The surface this nanobody covers on its target, a DUF5615 domain-containing protein from the PVC group, is made of loops and neighbouring helices. It has an acidic patch, an arginine-rich side and a small nonpolar stretch between them.

Target sequence: MKKVLIDECLPRRLIRDLHHYHVSTVPQRGWAGKKDSELLELASAEFDVFVTLDSNLAFQQNVSLLSLGIVVMHVKSSRYESLQPLIPSLVSTIENSVPGTVSDIG

Starting nanobody: QVQLVESGGGSVQPGESLRLSCQASGRDFSLFQMAWYRQAPGKQRELVARILRSGRKSYGDSAWGRFTISRDNTRNTVYLQMTSLNVEDTAVYYCNGERWLEDDPDDDEDYWGRGTQVTVSS

Here is the predicted structure of the unmutated complex.
Amino acid sequence: MKKVLIDECLPRRLIRDLHHYHVSTVPQRGWAGKKDSELLELASAEFDVFVTLDSNLAFQQNVSLLSLGIVVMHVKSSRYESLQPLIPSLVSTIENSVPGTVSDIG
Amino acid sequence: QVQLVESGGGSVQPGESLRLSCQASGRDFSLFQMAWYRQAPGKQRELVARILRSGRKSYGDSAWGRFTISRDNTRNTVYLQMTSLNVEDTAVYYCNGERWLEDDPDDDEDYWGRGTQVTVSS
């Protein structure tokens, strides 16, 4: 069962759609506001997949060296209703995630 | 209930700068995740910049390296500093504010301003 970390830019409600996984959010871990590299190191130590809206984070870091798969969601707003259409793709992408890769959905 | 009012738009020449402001009315501004979006004629609305409650920032591809988002929680204001403007930056710029309550994950709030026009022409 994959361990999934949800970035602080995403609504906590998203957890319900990922009930087959062990899910935490960045705020739940006390990691809100950490620098990108520190956040990814902490996430890589405990999680398999990191889900975010922040394409800059994935682009600026050398993700290929991490044991973490990153999923970037592309939406017109971060409101849950804008995320709903992408949930089937999100679940499929988490399931097929490969460490050290960045996947884009939306 | 929150109202967002953008200002600072206008007409400029390529290479010039503008600073957009978004004034929020209402309470708990510091609890909101704020963003700037834009929509050019015939195009879909796209993210320009986002600033989280924590102060962490991210940018859309079109803004990267040229625009800076910031916020002043004492003035309930979000800013977008735009530099090195070009014709492709011509659009209506919208302020957006979102939050969700930590103790009720089904409750979220989403507010939009009416937009401010930015026109870049030679």

No experiments stand behind this account: every structure and binding effect is a computational prediction. Numbering is sequential along each chain, without an antibody scheme.

At the start, the binder's CDR2 faces the acidic patch, target D7, E8 and D54. Binder Q33 and W100 meet the nonpolar stretch, target C9, L10 and P11, while the acidic CDR3 reaches target R12, R13, R16 and R79. This design is the current lead until a variant outperforms it.

## Variant 1: positions 57, 105 and 108

For binding to the target, K to I at position 57, P to L at 105 and D to E at 108 are together predicted to be about neutral. Binder position 57 gives up a marginal contact with target D54, and 105 shifts from target R13 to R12. The longer E108 rests against target Y80 and hydrogen-bonds to its backbone, but the set is not kept.

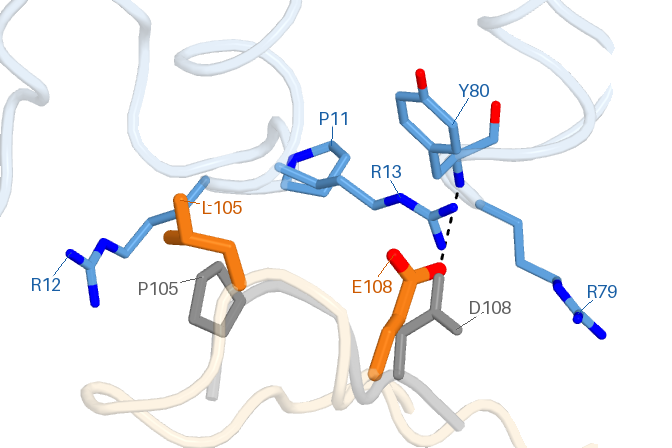
D to E at 108 and P to L at 105 near target R12, R13, R79 and Y80, with old side chains gray, new ones orange and target residues blue. The close-ups each come from a single predicted structure, whose polar contacts are dashed; the text counts only contacts that most of the models share.

## Variant 2: positions 52, 58 and 105

Upon L to Y at position 52, S to T at 58 and P to K at 105, the complex is predicted to form far less readily. No reliable arrangement emerges, so the new contacts are unknown. Tyrosine may crowd target E8 and C9, where leucine sits, and lysine may be repelled by target R13.

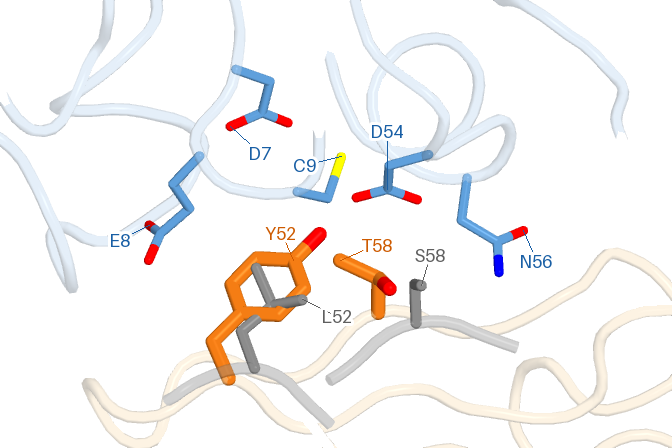
L to Y at 52 and S to T at 58, with target E8, C9 and D54.

## Variant 3: position 57

The CDR2 replacement K to E at position 57 is predicted to leave binding much as it is. Both side chains only graze target D54, which probably explains why reversing the charge matters so little.

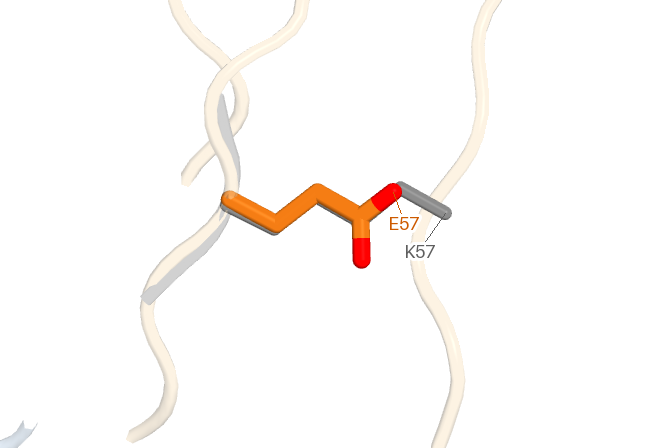
K to E at 57, with no target residue close enough to draw.

## Variant 4: position 52

For predicted binding, L to R at position 52 is severely detrimental. Arginine might seem suited to the acidic patch, yet the complex cannot be placed with confidence. Binder L52 lies against target E8 and C9, and the likely inference is that this spot needs a compact nonpolar group.

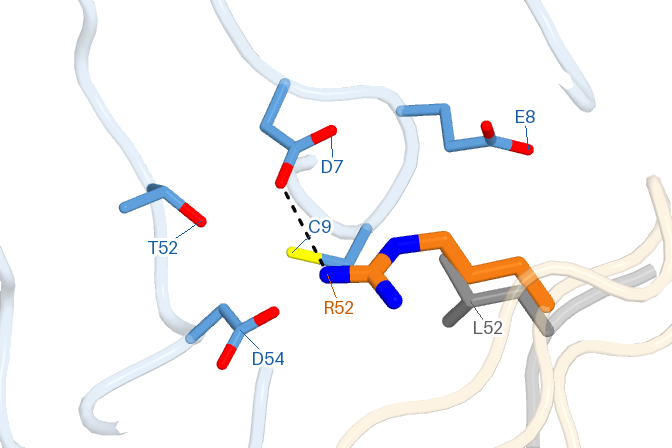
L to R at 52, with target D7, E8, C9 and D54.

## Variant 5: positions 57, 100 and 108

With K to D at position 57, W to V at 100 and D to Q at 108, the modelled complex forms less readily. Binder D57 stays peripheral, and Q108 gains a hydrogen bond to the backbone of target Y80. Where tryptophan covers target C9, L10 and P11, valine reaches only P11. That lost coverage is a plausible cause, though it is not isolated.

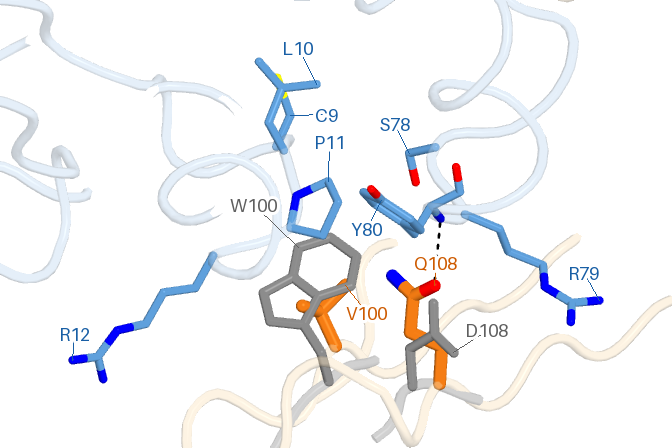
D to Q at 108 and W to V at 100, with target C9, L10, P11, R79 and Y80.

## Variant 6: position 106

In CDR3, D to E at position 106 leaves predicted binding about the same. Binder D106 forms salt bridges with target R13 and R16, whereas glutamate merely brushes R13. These bridges may be worth little, as is common for charge pairs exposed to water.

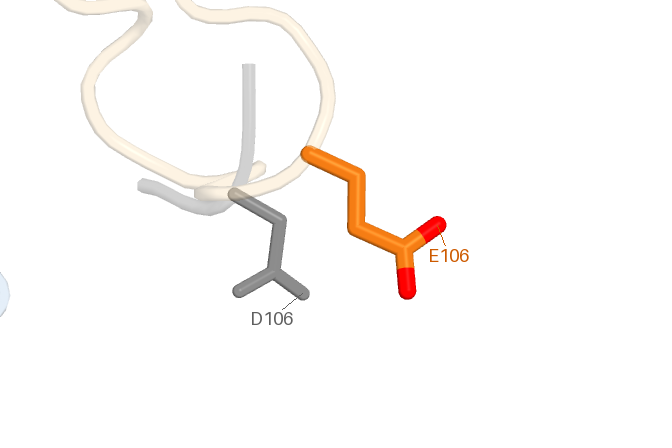
D to E at 106, with the old binder laid onto the new pose and no target residue close enough to draw.

## Variant 7: positions 105, 108 and 110

For binding to the target, P to L at position 105, D to E at 108 and D to E at 110 are predicted to be beneficial. Binder L105 leans on target R16. Binder E108 forms a salt bridge with target R79 and a hydrogen bond to the Y80 backbone, while E110 keeps the bridge to R79 and adds a hydrogen bond to target S77.

The extra reach of glutamate seems to suit this loop. Variant 1 shares the first two replacements, which points toward E110, but it also alters position 57, so the credit is uncertain. All three enter the current lead.

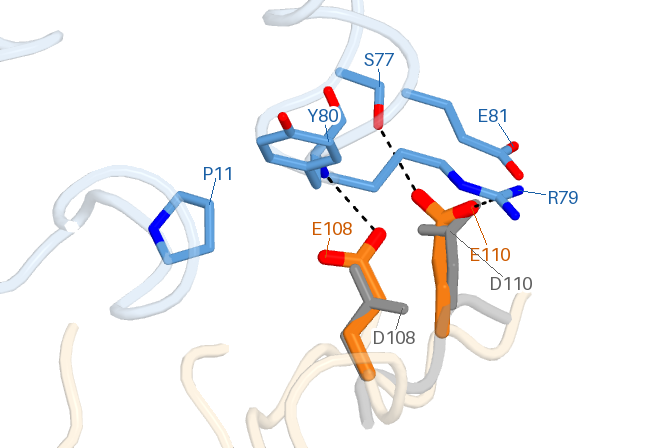
D to E at 108 and 110, with target S77, R79 and Y80.

## Variant 8: positions 53, 58 and 108

Upon R to Y at position 53, S to N at 58 and E to Y at 108, the complex is expected to form much less readily. There is no trustworthy structure to interpret. Tyrosine at 108 cannot form the salt bridge to target R79, but the changes beside target E8 and D54 could equally be responsible.

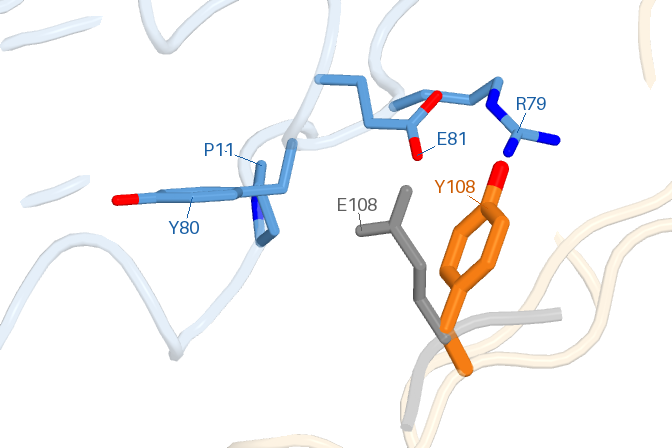
E to Y at 108, with target R79 and Y80.

## Variant 9: positions 52, 53 and 58

The CDR2 replacements L to I at position 52, R to K at 53 and S to G at 58 weaken predicted binding. Isoleucine still meets target E8 and C9, but lysine makes no lasting contact and glycine hardly reaches target D54. Binder S54 also loses its backbone hydrogen bond to target E8 and its contact with A32. The loop may be less well seated, despite a salt bridge gained between binder R56 and target E8.

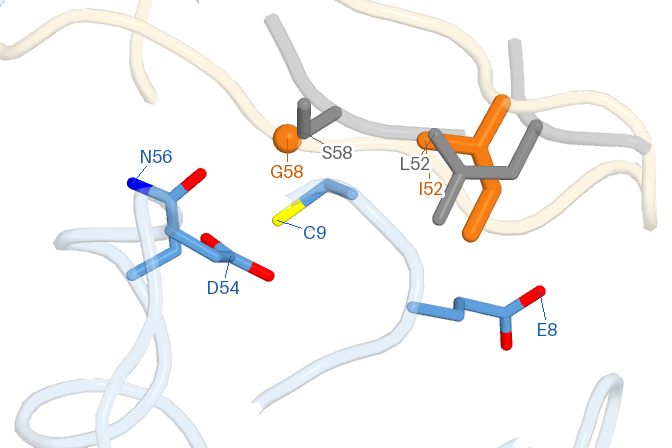
L to I at 52 and S to G at 58, with target E8, C9, D54 and N56.

## Variant 10: positions 98 and 100

For binding to the target, E to H at position 98 with W to F at 100 is predicted to be highly beneficial. Histidine keeps a hydrogen bond to target S78 and lies against S78 and R79, giving up glutamate's bonds to S77 and the R79 backbone. Phenylalanine covers target L10 and P11.

The contacts do not readily explain so large a gain. Perhaps the two rings fit together better, or a partly buried charge is relieved. Both are carried forward, with the credit shared.

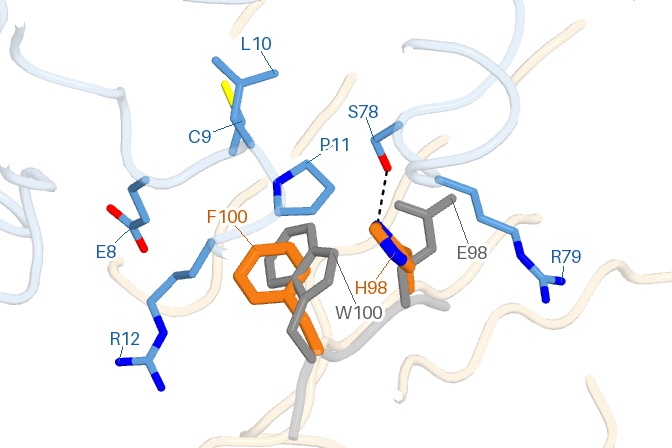
W to F at 100 and E to H at 98, with target L10, P11, S78 and R79.

## Variant 11: positions 100, 105 and 106

With F to N at position 100, L to F at 105 and D to G at 106, the modelled complex forms about as readily. Asparagine stays on target P11 and hydrogen-bonds to the backbone of L10 and R12. The backbone of binder F105 bonds to target R16, while glycine drops the salt bridges to R13 and R16. New hydrogen bonds may offset the losses, suggesting that position 100 can manage without a ring.

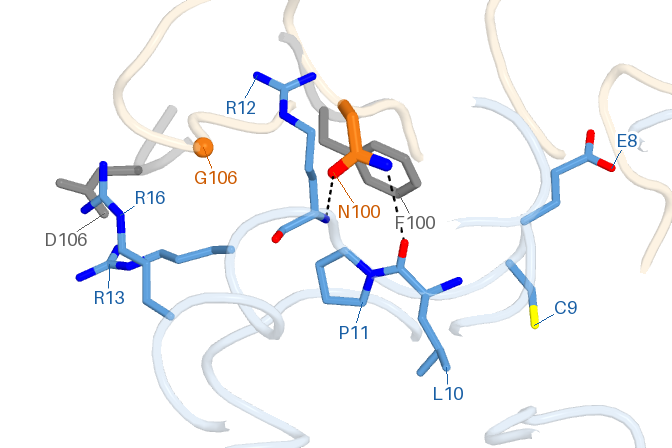
F to N at 100 and D to G at 106, with target L10, P11, R12, R13 and R16.

## Variant 12: positions 58, 59 and 100

In the binder, S to G at position 58, Y to D at 59 and F to H at 100 greatly weaken predicted binding. Histidine still covers target L10 and P11, but CDR2 shifts. Position 59 trades its backbone hydrogen bond to target N56 for bonds to S55 and H74, and binder L52 and S54 each lose a contact with target E8. This rearrangement may account for the decline.

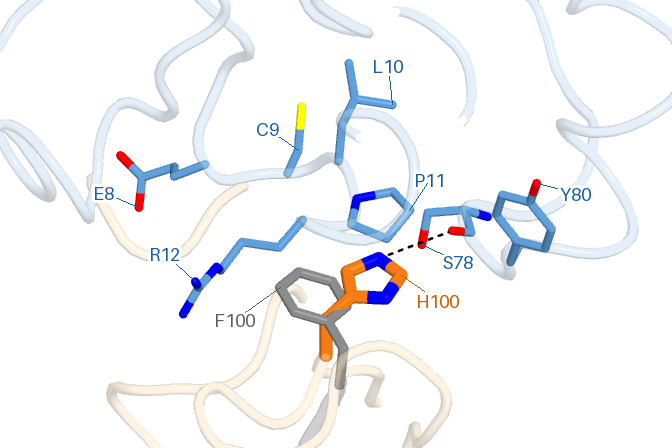
F to H at 100, with target L10, P11 and S78.

## Variant 13: position 101

For predicted binding, L to D at position 101 is beneficial. Neither residue holds a steady contact with the target, so the effect is presumably indirect. Binder H98 now touches target P11 and L105 touches R16, although E108 loses its salt bridge to R79. Aspartate may reshape the loop or suit the nearby positive charge. It joins the current lead.

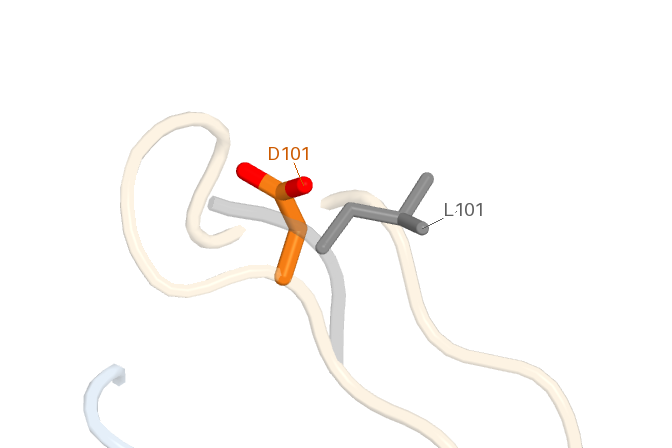
L to D at 101, with no target residue close enough to draw.

## Variant 14: position 100

Upon F to Y at position 100, the complex is predicted to form about as readily. The ring remains on target L10 and P11 and exchanges C9 for R12, while tyrosine adds hydrogen bonds to the backbone of E8 and L10. These may only repay the cost of taking a hydroxyl out of water. Phenylalanine stays.

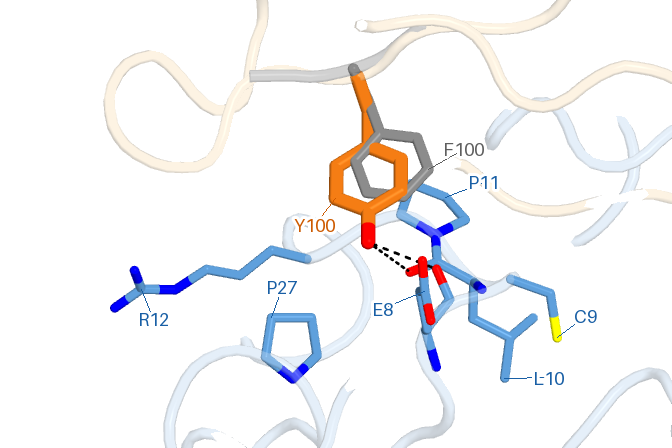
F to Y at 100, with target E8, C9, L10, P11 and R12.

## Variant 15: position 33

The CDR1 replacement Q to H at position 33 leaves computed binding essentially as it is. Glutamine hydrogen-bonds to target S78 and the C9 backbone, whereas histidine bonds to the E8 backbone. Binder Q44 and R45 also pick up contacts with target K76, so the exchange appears roughly even.

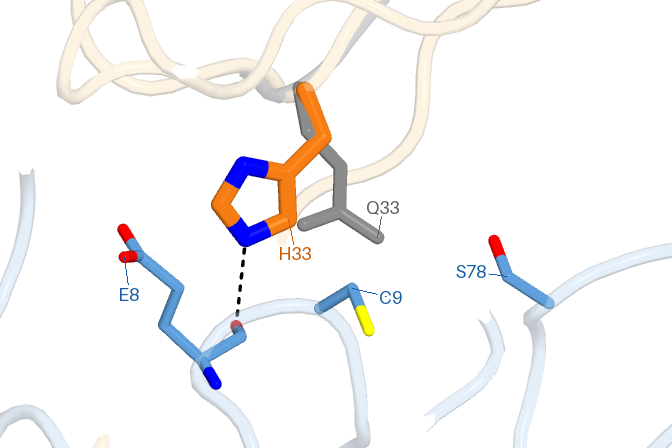
Q to H at 33, with target E8, C9 and S78.

## Variant 16: positions 56 and 58

For binding to the target, R to Y at position 56 with S to D at 58 is predicted to be strongly detrimental. No dependable complex is obtained. The pair removes the arginine that bridges target D7 and D54 and puts a negative charge where serine touches D54. Either could be costly on an acidic patch.

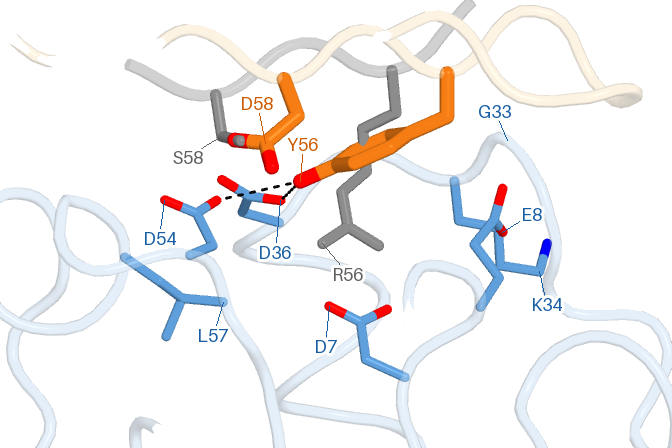
R to Y at 56 and S to D at 58, with target D7, E8 and D54.

## Variant 17: positions 58, 105 and 108

With S to N at position 58, L to Q at 105 and E to N at 108, the modelled complex forms less readily. Asparagine at 58 gains a hydrogen bond to target D54, but binder R56 loses its salt bridge there. Glutamine gives up most of leucine's contact with target R12, R13 and R16, and N108 no longer reaches the Y80 backbone. The loss may be spread across both loops.

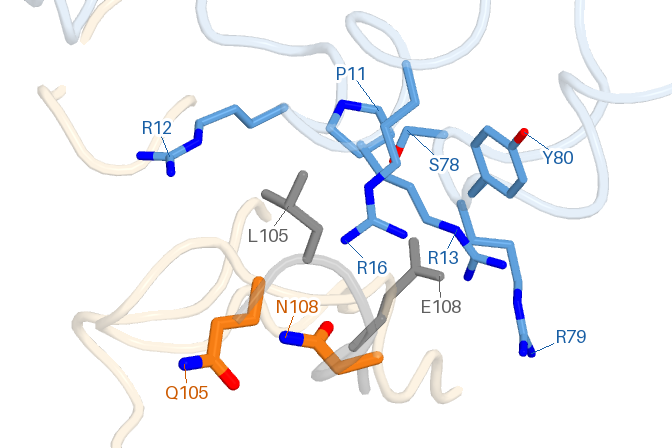
L to Q at 105 and E to N at 108, with target R12, R13, R16, R79 and Y80.

## Variant 18: positions 102, 103 and 106

The CDR3 replacements E to D at position 102, D to W at 103 and D to Y at 106 leave predicted binding about the same. Binder D102 keeps the salt bridge to target R12, and W103 finds no stable partner. Tyrosine replaces the salt bridges at 106 by resting on target R13 and hydrogen-bonding to R16, another sign that this position is permissive.

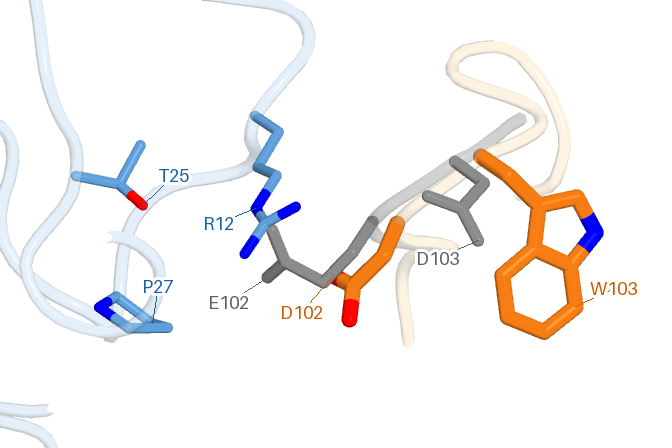
E to D at 102 and D to W at 103, with target R12, T25 and P27.

## The final design

The best design overall is variant 13. It carries E to H at 98, W to F at 100, L to D at 101, P to L at 105, and D to E at both 108 and 110. Its interface is modelled with confidence, and its predicted binding is far better than the starting nanobody's.

Final sequence: QVQLVESGGGSVQPGESLRLSCQASGRDFSLFQMAWYRQAPGKQRELVARILRSGRKSYGDSAWGRFTISRDNTRNTVYLQMTSLNVEDTAVYYCNGHRFDEDDLDDEEEYWGRGTQVTVSS

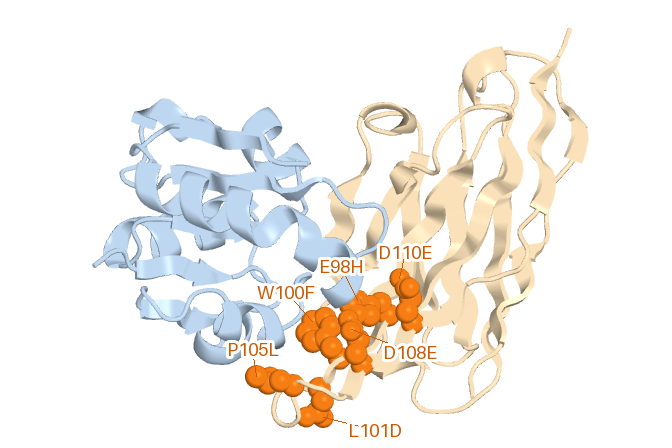
The whole final complex, with the target pale blue, the binder pale orange and side chains that differ from the start as orange spheres.

## What this target wants

At the acidic patch, the predictions favor the original CDR2: leucine at 52 against target E8 and C9, serine at 54 bonding to E8, arginine at 56 bridging D7 and D54, and serine at 58 beside D54. Avoid arginine at 52, and be wary of bulky rings at 52 or 56. Every variant altering 58 fares worse, although it is never changed alone.

In the centre, they favor histidine at 98 against target S78 and R79, paired with phenylalanine or tyrosine at 100 over L10 and P11. A side chain at 100 that neither covers this stretch nor bonds to its backbone looks risky.

Along the basic side, they favor an acidic CDR3: aspartate at 101, an acid at 102 for target R12, and glutamates at 108 and 110 for the S77 to Y80 segment, with leucine at 105 lying along the arginines. Binder positions 33, 57 and 106 tolerate the single replacements tried, but none of these improves predicted binding.